User: What surface does this nanobody cover on its target, an HTH luxR-type domain-containing protein from the Terrabacteria group?

Target: MWRLSMKHLTKRELEVCKYLTQGLDNSEIAARLFISRHTVKIYVSSIIEALGAKNRTEAAYILAKRNIM

Starting nanobody: EVKLVESGGGLVQPGGSLRLSCAASGSIFSFLIMGWYRQTPGKQRDLVADITRGGSTDYGDSVKGRFTISRDNTKNTVYLQMNSLKPEDTAVYYCYGIDKSKESYWGQGTQVTVSS

The predicted pose of the binder on its target:
Amino acid sequence: MWRLSMKHLTKRELEVCKYLTQGLDNSEIAARLFISRHTVKIYVSSIIEALGAKNRTEAAYILAKRNIM
Amino acid sequence: EVKLVESGGGLVQPGGSLRLSCAASGSIFSFLIMGWYRQTPGKQRDLVADITRGGSTDYGDSVKGRFTISRDNTKNTVYLQMNSLKPEDTAVYYCYGIDKSKESYWGQGTQVTVSS
Repeated sequence: MWRLSMKHLTKRELEVCKYLTQGLDNSEIAARLFISRHTVKIYVSSIIEALGAKNRTEAAYILAKRNIM
Repeated sequence: EVKLVESGGGLVQPGGSLRLSCAASGSIFSFLIMGWYRQTPGKQRDLVADITRGGSTDYGDSVKGRFTISRDNTKNTVYLQMNSLKPEDTAVYYCYGIDKSKESYWGQGTQVTVSS
């Protein structure tokens, strides 16, 4: 059960997950999605919480490993 | 039901100024982020500017130095001062907010047209 959150991730949040696994920082993600860095920071926080990760680095690792399966 | 209501759009000459306002109605709560996006036909919505509850701002590259965003947290209202307007600024401008539950809200949009 690699998606553990009871929260509903938006389509935008799922796009952010993709870029997290590619190693982009918040400014790079913001530029790709044409949104603010503030909005990216909120999405990253939601993703970290949804995955039960300790931080951004662990969240990216979880997403990359789980998506290989 | 929360609604975002834009005002202040219209037709203006190049080099002119406009001030957009957007007020939240139907609820008494604070947005984490309020801001503005714009869209031209055939393109996706692009960030114009947003501002956090604490006053931290972010701007799209094409509007830096010309546009200024501000907010009044007590009225749940965000403002966009647009100076030195160019024909390229012609678009539908959408008010945008994210509340404490991380829900996104969009206004109906207001047309800004910059034409000589």

Reply: It covers the target's loop from Phe34 to Ser36 and the helical stretch that follows, including Arg37, His38, Thr39 and Ile42. The nanobody's framework lies against the loop, CDR2 gathers around His38, and CDR1 and CDR3 reach further along the helix. Numbering runs sequentially along each chain, without an antibody scheme. Every structure and outcome here is predicted, and none rests on a binding measurement. Each mutant is compared with the parent sequence, the best design up to that point.

User: What happens with Thr57 to Gln and Asp58 to Tyr, both in CDR2?

Reply: The model makes this mutant less likely to bind. In the parent, Thr57 hardly reaches the target, while Asp58 forms a salt bridge with target Arg37 and a hydrogen bond to its backbone. Tyrosine removes that charge and adds bulk, but the mutant has no reliable pose in which to check either effect.

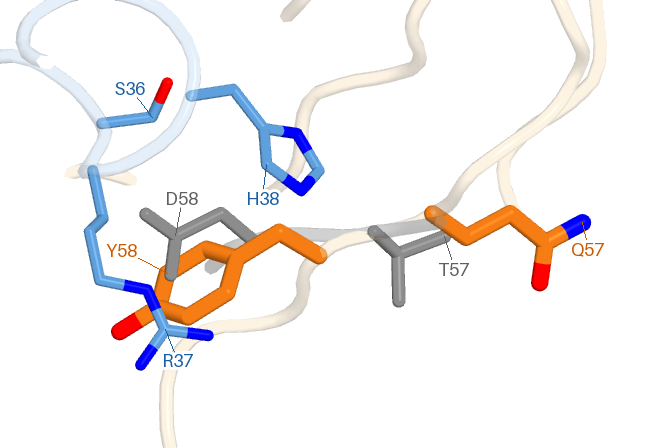
Asp58 to Tyr and Thr57 to Gln near target Ser36, Arg37 and His38, with old side chains gray, new ones orange and target residues blue. Throughout, dashed lines are the polar contacts of just the one model drawn; a bond that most other predictions lack is treated as absent in the text.

User: And Asp50 to Tyr in CDR2, with Lys102 to Trp in CDR3?

Reply: Binding is predicted to be less likely, and no dependable pose emerges. Asp50 normally hydrogen-bonds to target Ser36 and His38, while Lys102 bonds to target Ser46 and pairs with Glu49. Large aromatic rings may fit poorly at either polar site.

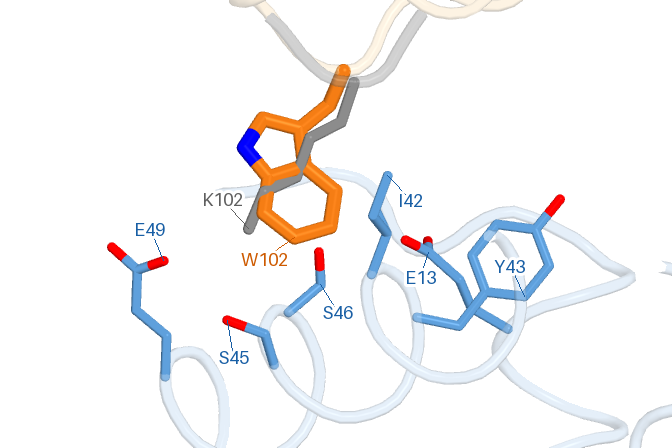
Lys102 to Trp, overlaid on the parent's pose, near target Ile42, Ser46 and Glu49.

User: What does Ser104 to Glu do in CDR3?

Reply: It makes the nanobody more likely to bind, by the model. Serine only grazes target Tyr43, whereas the longer glutamate reaches it with a hydrogen bond. That gain apparently outweighs the loss of packing between the nanobody's Leu32 and target Ile42. This mutant becomes the parent sequence.

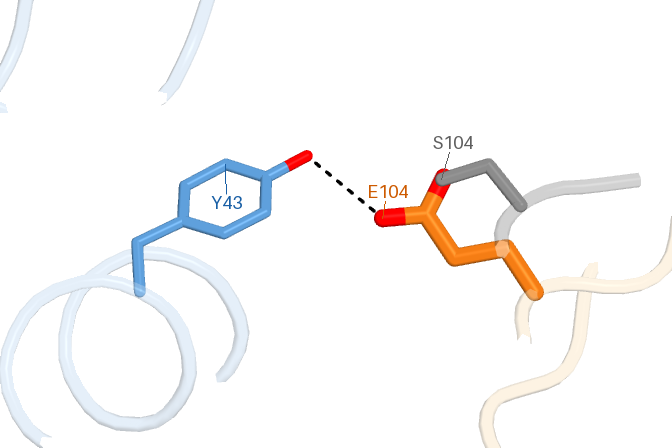
Ser104 to Glu beside target Tyr43.

User: How about Asp58 to Leu, with Ile98 to Leu in CDR3?

Reply: The predicted chance of binding rises, and both mutations are carried forward. Leu58 gives up the salt bridge but packs against target Arg37 and His38. Leu98 nestles against target Thr39, Ile42 and Tyr43, where isoleucine only brushed Thr39. Elsewhere, Leu32 regains its contact, and the framework loses some contacts with the target loop while gaining a bond to the Ser36 backbone. Better nonpolar packing is a plausible cause, though the two leucines cannot be credited separately.

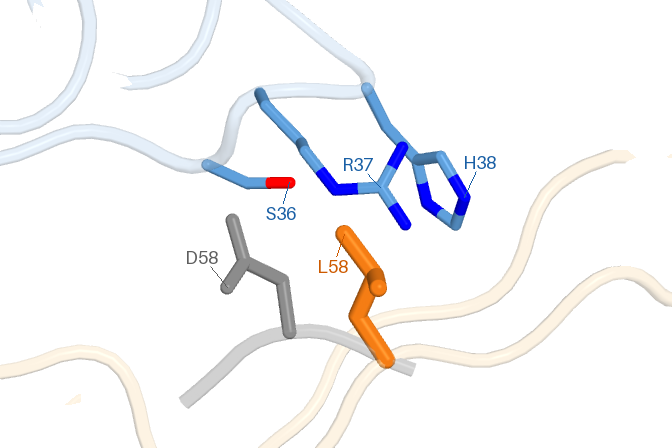
Asp58 to Leu near target Ser36, Arg37 and His38.

User: What about Leu58 to Ile and Leu98 to Gln?

Reply: This mutant is far less likely to bind, by the model. Ile58 packs on the same target residues as leucine. Gln98 stays against target Ile42 and hydrogen-bonds to Tyr43, but loses its packing on Thr39 and Tyr43. Suspicion therefore falls on position 98, where a polar amide may be a poor cover for a largely nonpolar patch.

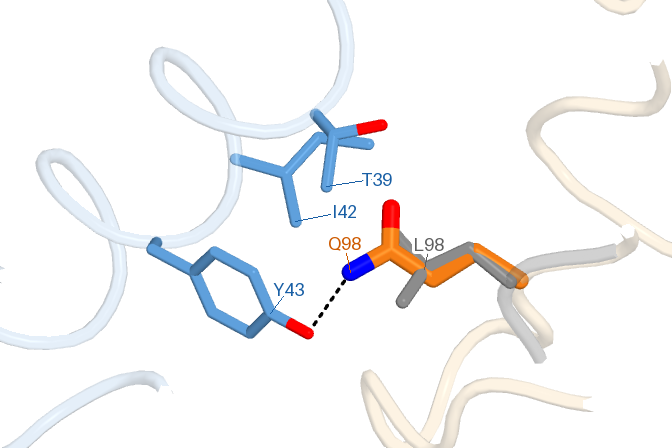
Leu98 to Gln among target Thr39, Ile42 and Tyr43.

User: Suppose the mutations are Leu58 to Phe, Lys102 to Arg and Glu104 to Leu?

Reply: Predicted binding becomes much less likely, with no trustworthy pose. In the current parent, Glu104 forms a salt bridge with target Arg12 as well as its bond to Tyr43, and leucine can make neither. Phe58 adds bulk beside target Arg37 and His38, while Arg102 retains the positive charge. Their separate effects are unresolved.

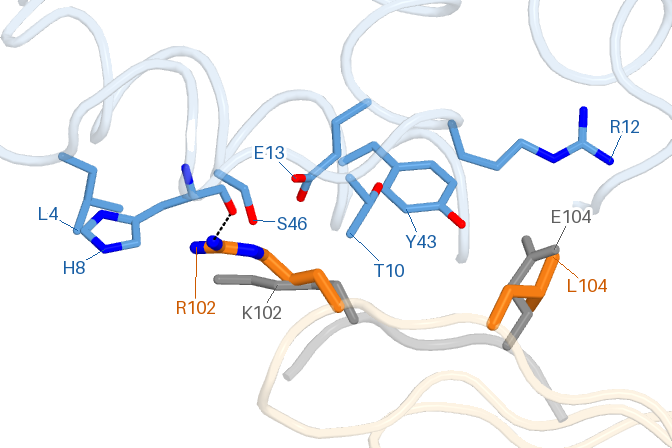
Lys102 to Arg and Glu104 to Leu near target Arg12, Glu13, Tyr43 and Ser46.

User: How do Asp50 to Ser and Ser56 to Tyr fare in CDR2?

Reply: They leave the nanobody far less likely to bind, and the model cannot place it with confidence. A short, neutral serine may fail to bridge target Ser36 and His38 as Asp50 does. Tyrosine could also crowd His38, which Ser56 only skims in this parent.

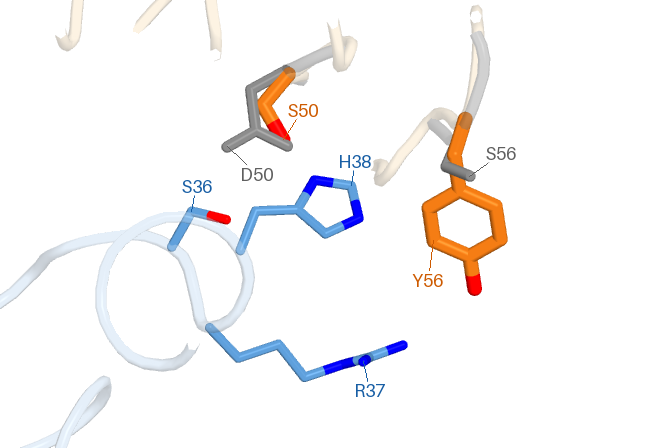
Asp50 to Ser and Ser56 to Tyr, overlaid on the parent's pose, near target Ser36, Arg37 and His38.

User: And Ser56 to Arg, with Tyr96 to Trp at the base of CDR3?

Reply: The modelled likelihood of binding drops sharply, and the pose is uncertain. Tyr96 hydrogen-bonds to target Thr39, and tryptophan lacks its hydroxyl. Arg56 would bring a long, positive side chain close to target His38. Either could be responsible.

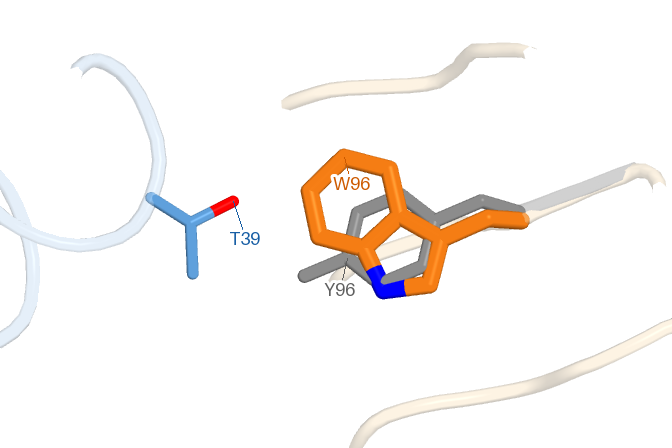
Tyr96 to Trp, overlaid on the parent's pose, beside target Thr39.

User: What comes of Thr52 to Gly and Thr57 to Tyr in CDR2, plus Glu103 to Tyr in CDR3?

Reply: By the model, binding is much less likely. Glycine loses the packing that Thr52 makes on target His38, and Tyr57 remains as marginal a contact as threonine. Tyr103 gains packing on target Thr10, but the pose shifts and Leu58 also leaves His38. Uncovering that histidine may be the main cost.

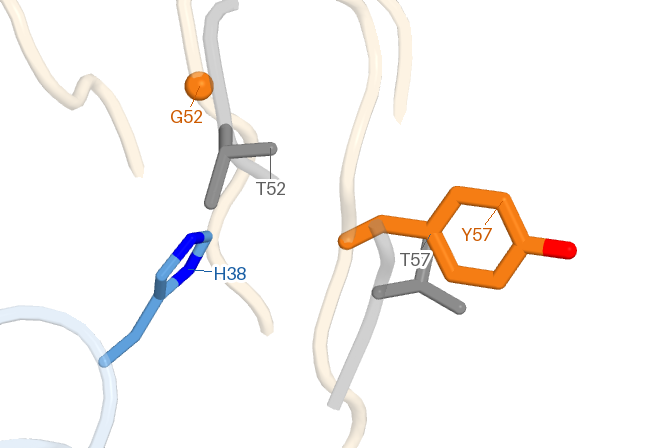
Thr57 to Tyr and Thr52 to Gly around target His38.

User: What about Asp50 to Thr, Leu58 to Asn and Glu104 to Leu?

Reply: The prediction is a mutant far less likely to bind, without a settled pose. It removes the carboxylate facing target Ser36 and His38, the nonpolar side chain against Arg37, and the carboxylate facing Arg12 and Tyr43. With all three changed, none can be singled out.

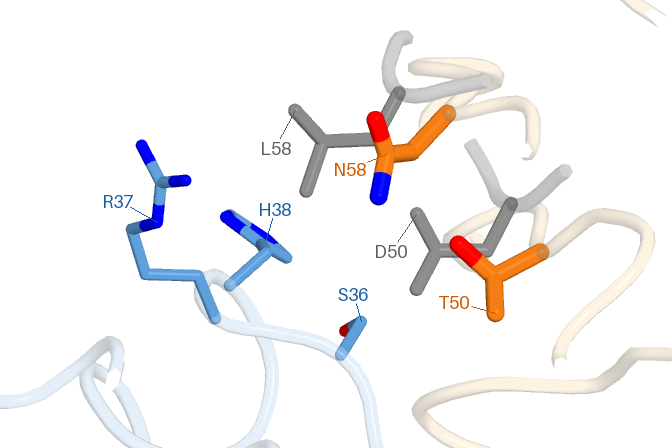
Leu58 to Asn and Asp50 to Thr near target Ser36, Arg37 and His38.

User: And Leu32 to Met in CDR1, with Leu58 to Gly?

Reply: This pair lowers the predicted chance of binding. Methionine preserves the packing on target Ile42, but glycine has no side chain to rest against Arg37 and His38. The nanobody's Leu98 also slips off target Thr39. The gap at position 58 seems the likelier cause.

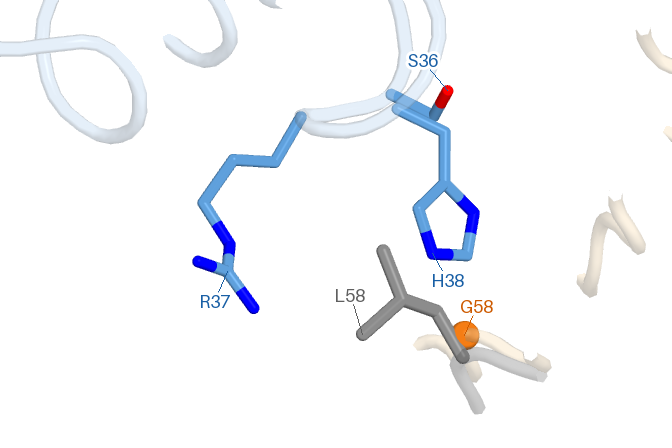
Leu58 to Gly near target Ser36, Arg37 and His38.

User: What does Leu58 to Tyr do alone?

Reply: It is enough to make binding far less likely, by the model. Tyrosine keeps contact with target Arg37 but loses His38, and the distant Glu104 loses its hydrogen bond to target Tyr43. The ring may be too large here, disturbing how the whole nanobody sits.

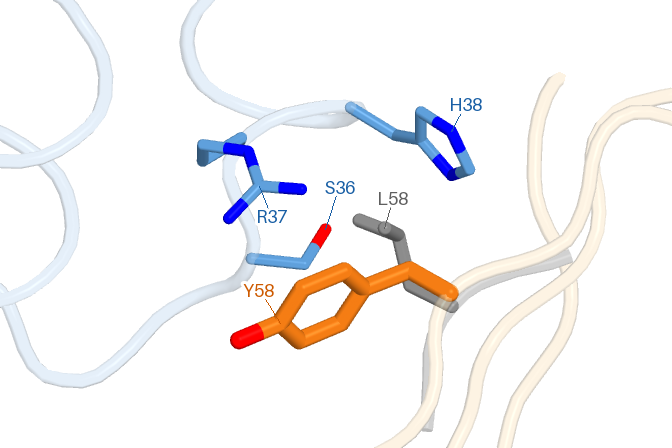
Leu58 to Tyr near target Ser36, Arg37 and His38.

User: How about Ile33 to Val in CDR1, Thr57 to Ile and Lys102 to Arg?

Reply: The model rates this mutant more likely to bind, and it becomes the parent sequence. Arg102 keeps lysine's packing on target Ile42, Tyr43 and Ser46, adding a salt bridge with Glu13 and a hydrogen bond to Ser46. Val33 retains only target His38, letting go of Thr39 and Ile42, while Ile57 stays peripheral. The nanobody's Ser56 also bonds to His38. Arginine's broad charged tip offers the clearest explanation, though the mutation is not isolated.

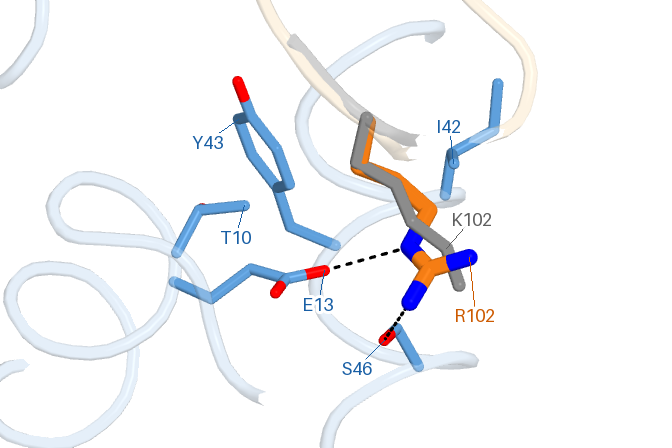
Lys102 to Arg near target Glu13, Ile42, Tyr43 and Ser46.

User: What happens with Leu32 to Met, Ser56 to Asp and Arg102 to Asn?

Reply: Binding becomes less likely in the prediction. Asn102 hydrogen-bonds to target Glu13 and Ser46, but loses the salt bridge and the packing on Ile42 and Ser46. Met32 scarcely meets target Ile42, and Asp56 loses serine's bond to His38, from which Val33 and Leu58 also withdraw. Hydrogen bonding at position 102 may not replace arginine's length and charge.

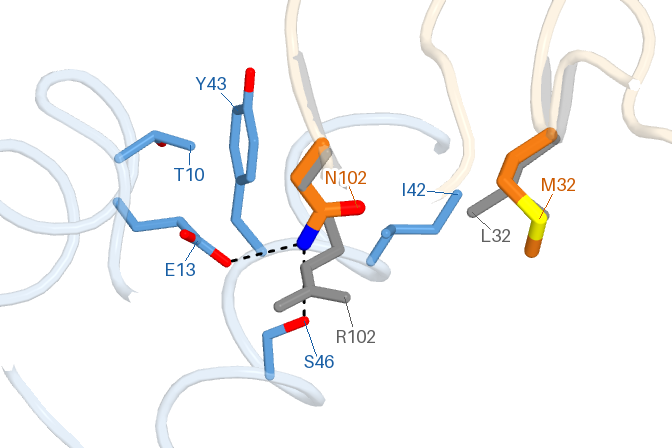
Arg102 to Asn and Leu32 to Met near target Glu13, Ile42, Tyr43 and Ser46.

User: And Ser56 to Pro with Leu98 to Val?

Reply: This mutant is less likely to bind, by the model. Proline cannot keep serine's bond to target His38, and Leu58 loses its contact there too. The shorter Val98 reaches target Thr39 but neither Ile42 nor Tyr43. Val33 picks up Ile42, apparently without making up the difference.

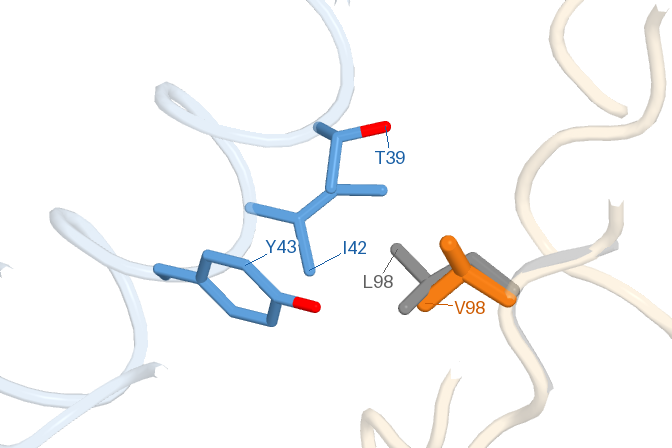
Leu98 to Val near target Thr39, Ile42 and Tyr43.

User: What about Ser56 to Asp and Leu58 to Ile, with Ser101 to Gln in CDR3?

Reply: The predicted likelihood of binding is essentially unchanged, and the parent sequence stays. Ile58 packs on target Arg37 and His38 as leucine does, and Gln101, like serine, hardly reaches target Thr10. Asp56 loses the bond to His38, which therefore looks dispensable. Tolerance of Ile58 also points to Gln98 as the trouble in their earlier pairing.

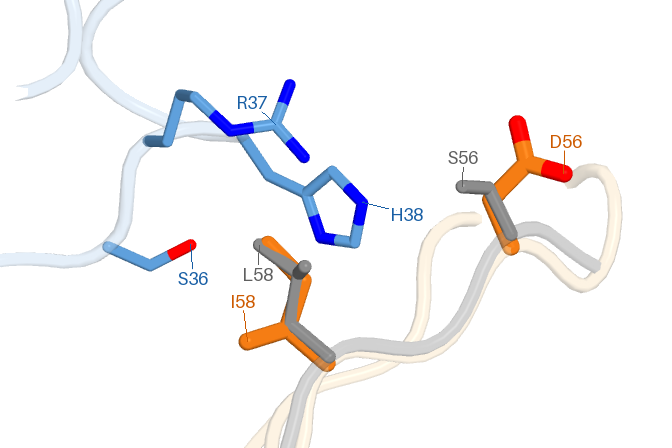
Leu58 to Ile and Ser56 to Asp near target Ser36, Arg37 and His38.

User: How do Asp50 to Leu and Glu104 to Val fare?

Reply: They make binding far less likely, by the model, and no convincing pose remains. Neither nonpolar side chain can replace the hydrogen bonds to target Ser36, His38 and Tyr43, or the salt bridge with Arg12.

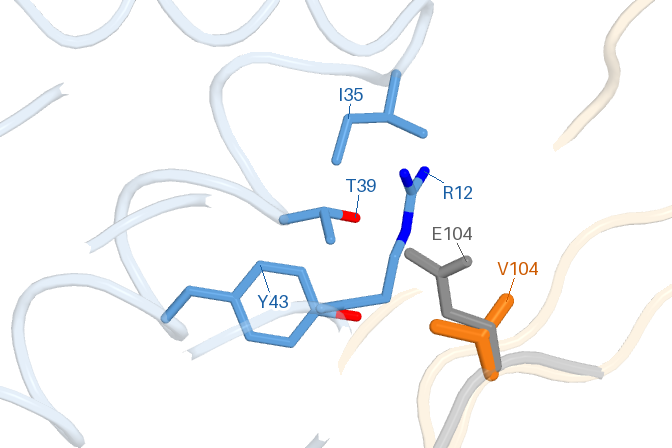
Glu104 to Val, overlaid on the parent's pose, near target Arg12, Thr39 and Tyr43.

User: And Ser101 to Asp with Glu104 to Phe?

Reply: The computed chance of binding falls steeply. Asp101 stays at the fringe near target Thr10. Phe104 packs on target Thr39, abandoning Arg12 and Tyr43, while the nanobody's Tyr96 loses its bond to Thr39 and its Tyr37 leaves target Ile35. The ring probably both removes a polar anchor and unsettles its neighbors.

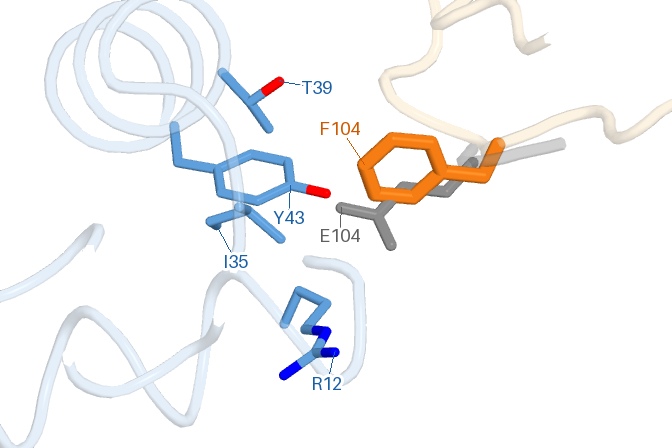
Glu104 to Phe near target Arg12, Ile35, Thr39 and Tyr43.

User: Which design is best overall?

Reply: It carries Ile33 to Val, Thr57 to Ile, Asp58 to Leu, Ile98 to Leu, Lys102 to Arg and Ser104 to Glu. By the model it is far more likely to bind than the starting nanobody, although confidence in its interface is only moderate.

Its sequence is: EVKLVESGGGLVQPGGSLRLSCAASGSIFSFLVMGWYRQTPGKQRDLVADITRGGSILYGDSVKGRFTISRDNTKNTVYLQMNSLKPEDTAVYYCYGLDKSREEYWGQGTQVTVSS

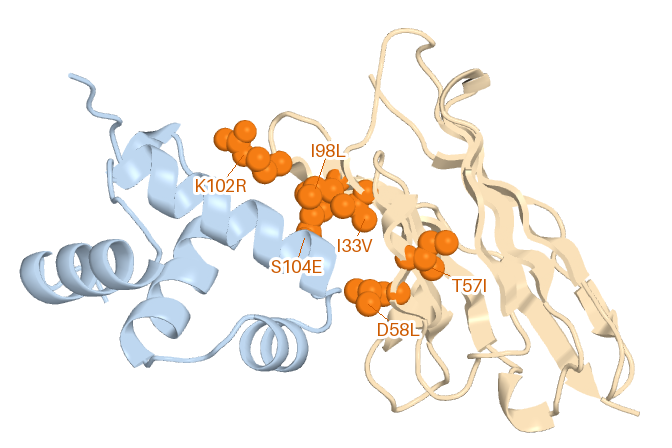
The whole final complex, with the target pale blue, the nanobody pale orange and the side chains that differ from the start as orange spheres.

User: So what does this target want from a binder?

Reply: The predictions favor nonpolar packing along the helix, flanked by well-matched polar groups. Leu98 covers target Thr39, Ile42 and Tyr43, while leucine or isoleucine at position 58 rests on Arg37 and His38. In CDR3, a long, positive Arg102 meets target Glu13 and Ser46, and a negative Glu104 meets Arg12 and Tyr43. Asp50 bridges target Ser36 and His38, with Thr52 packing on His38 and Tyr96 bonding to Thr39.

The predictions disfavor tyrosine at position 58 most directly. Evidence from combined mutations also argues against glycine there, a polar or shorter side chain at 98, asparagine or tryptophan at 102, a nonpolar residue at 104, and replacing Asp50.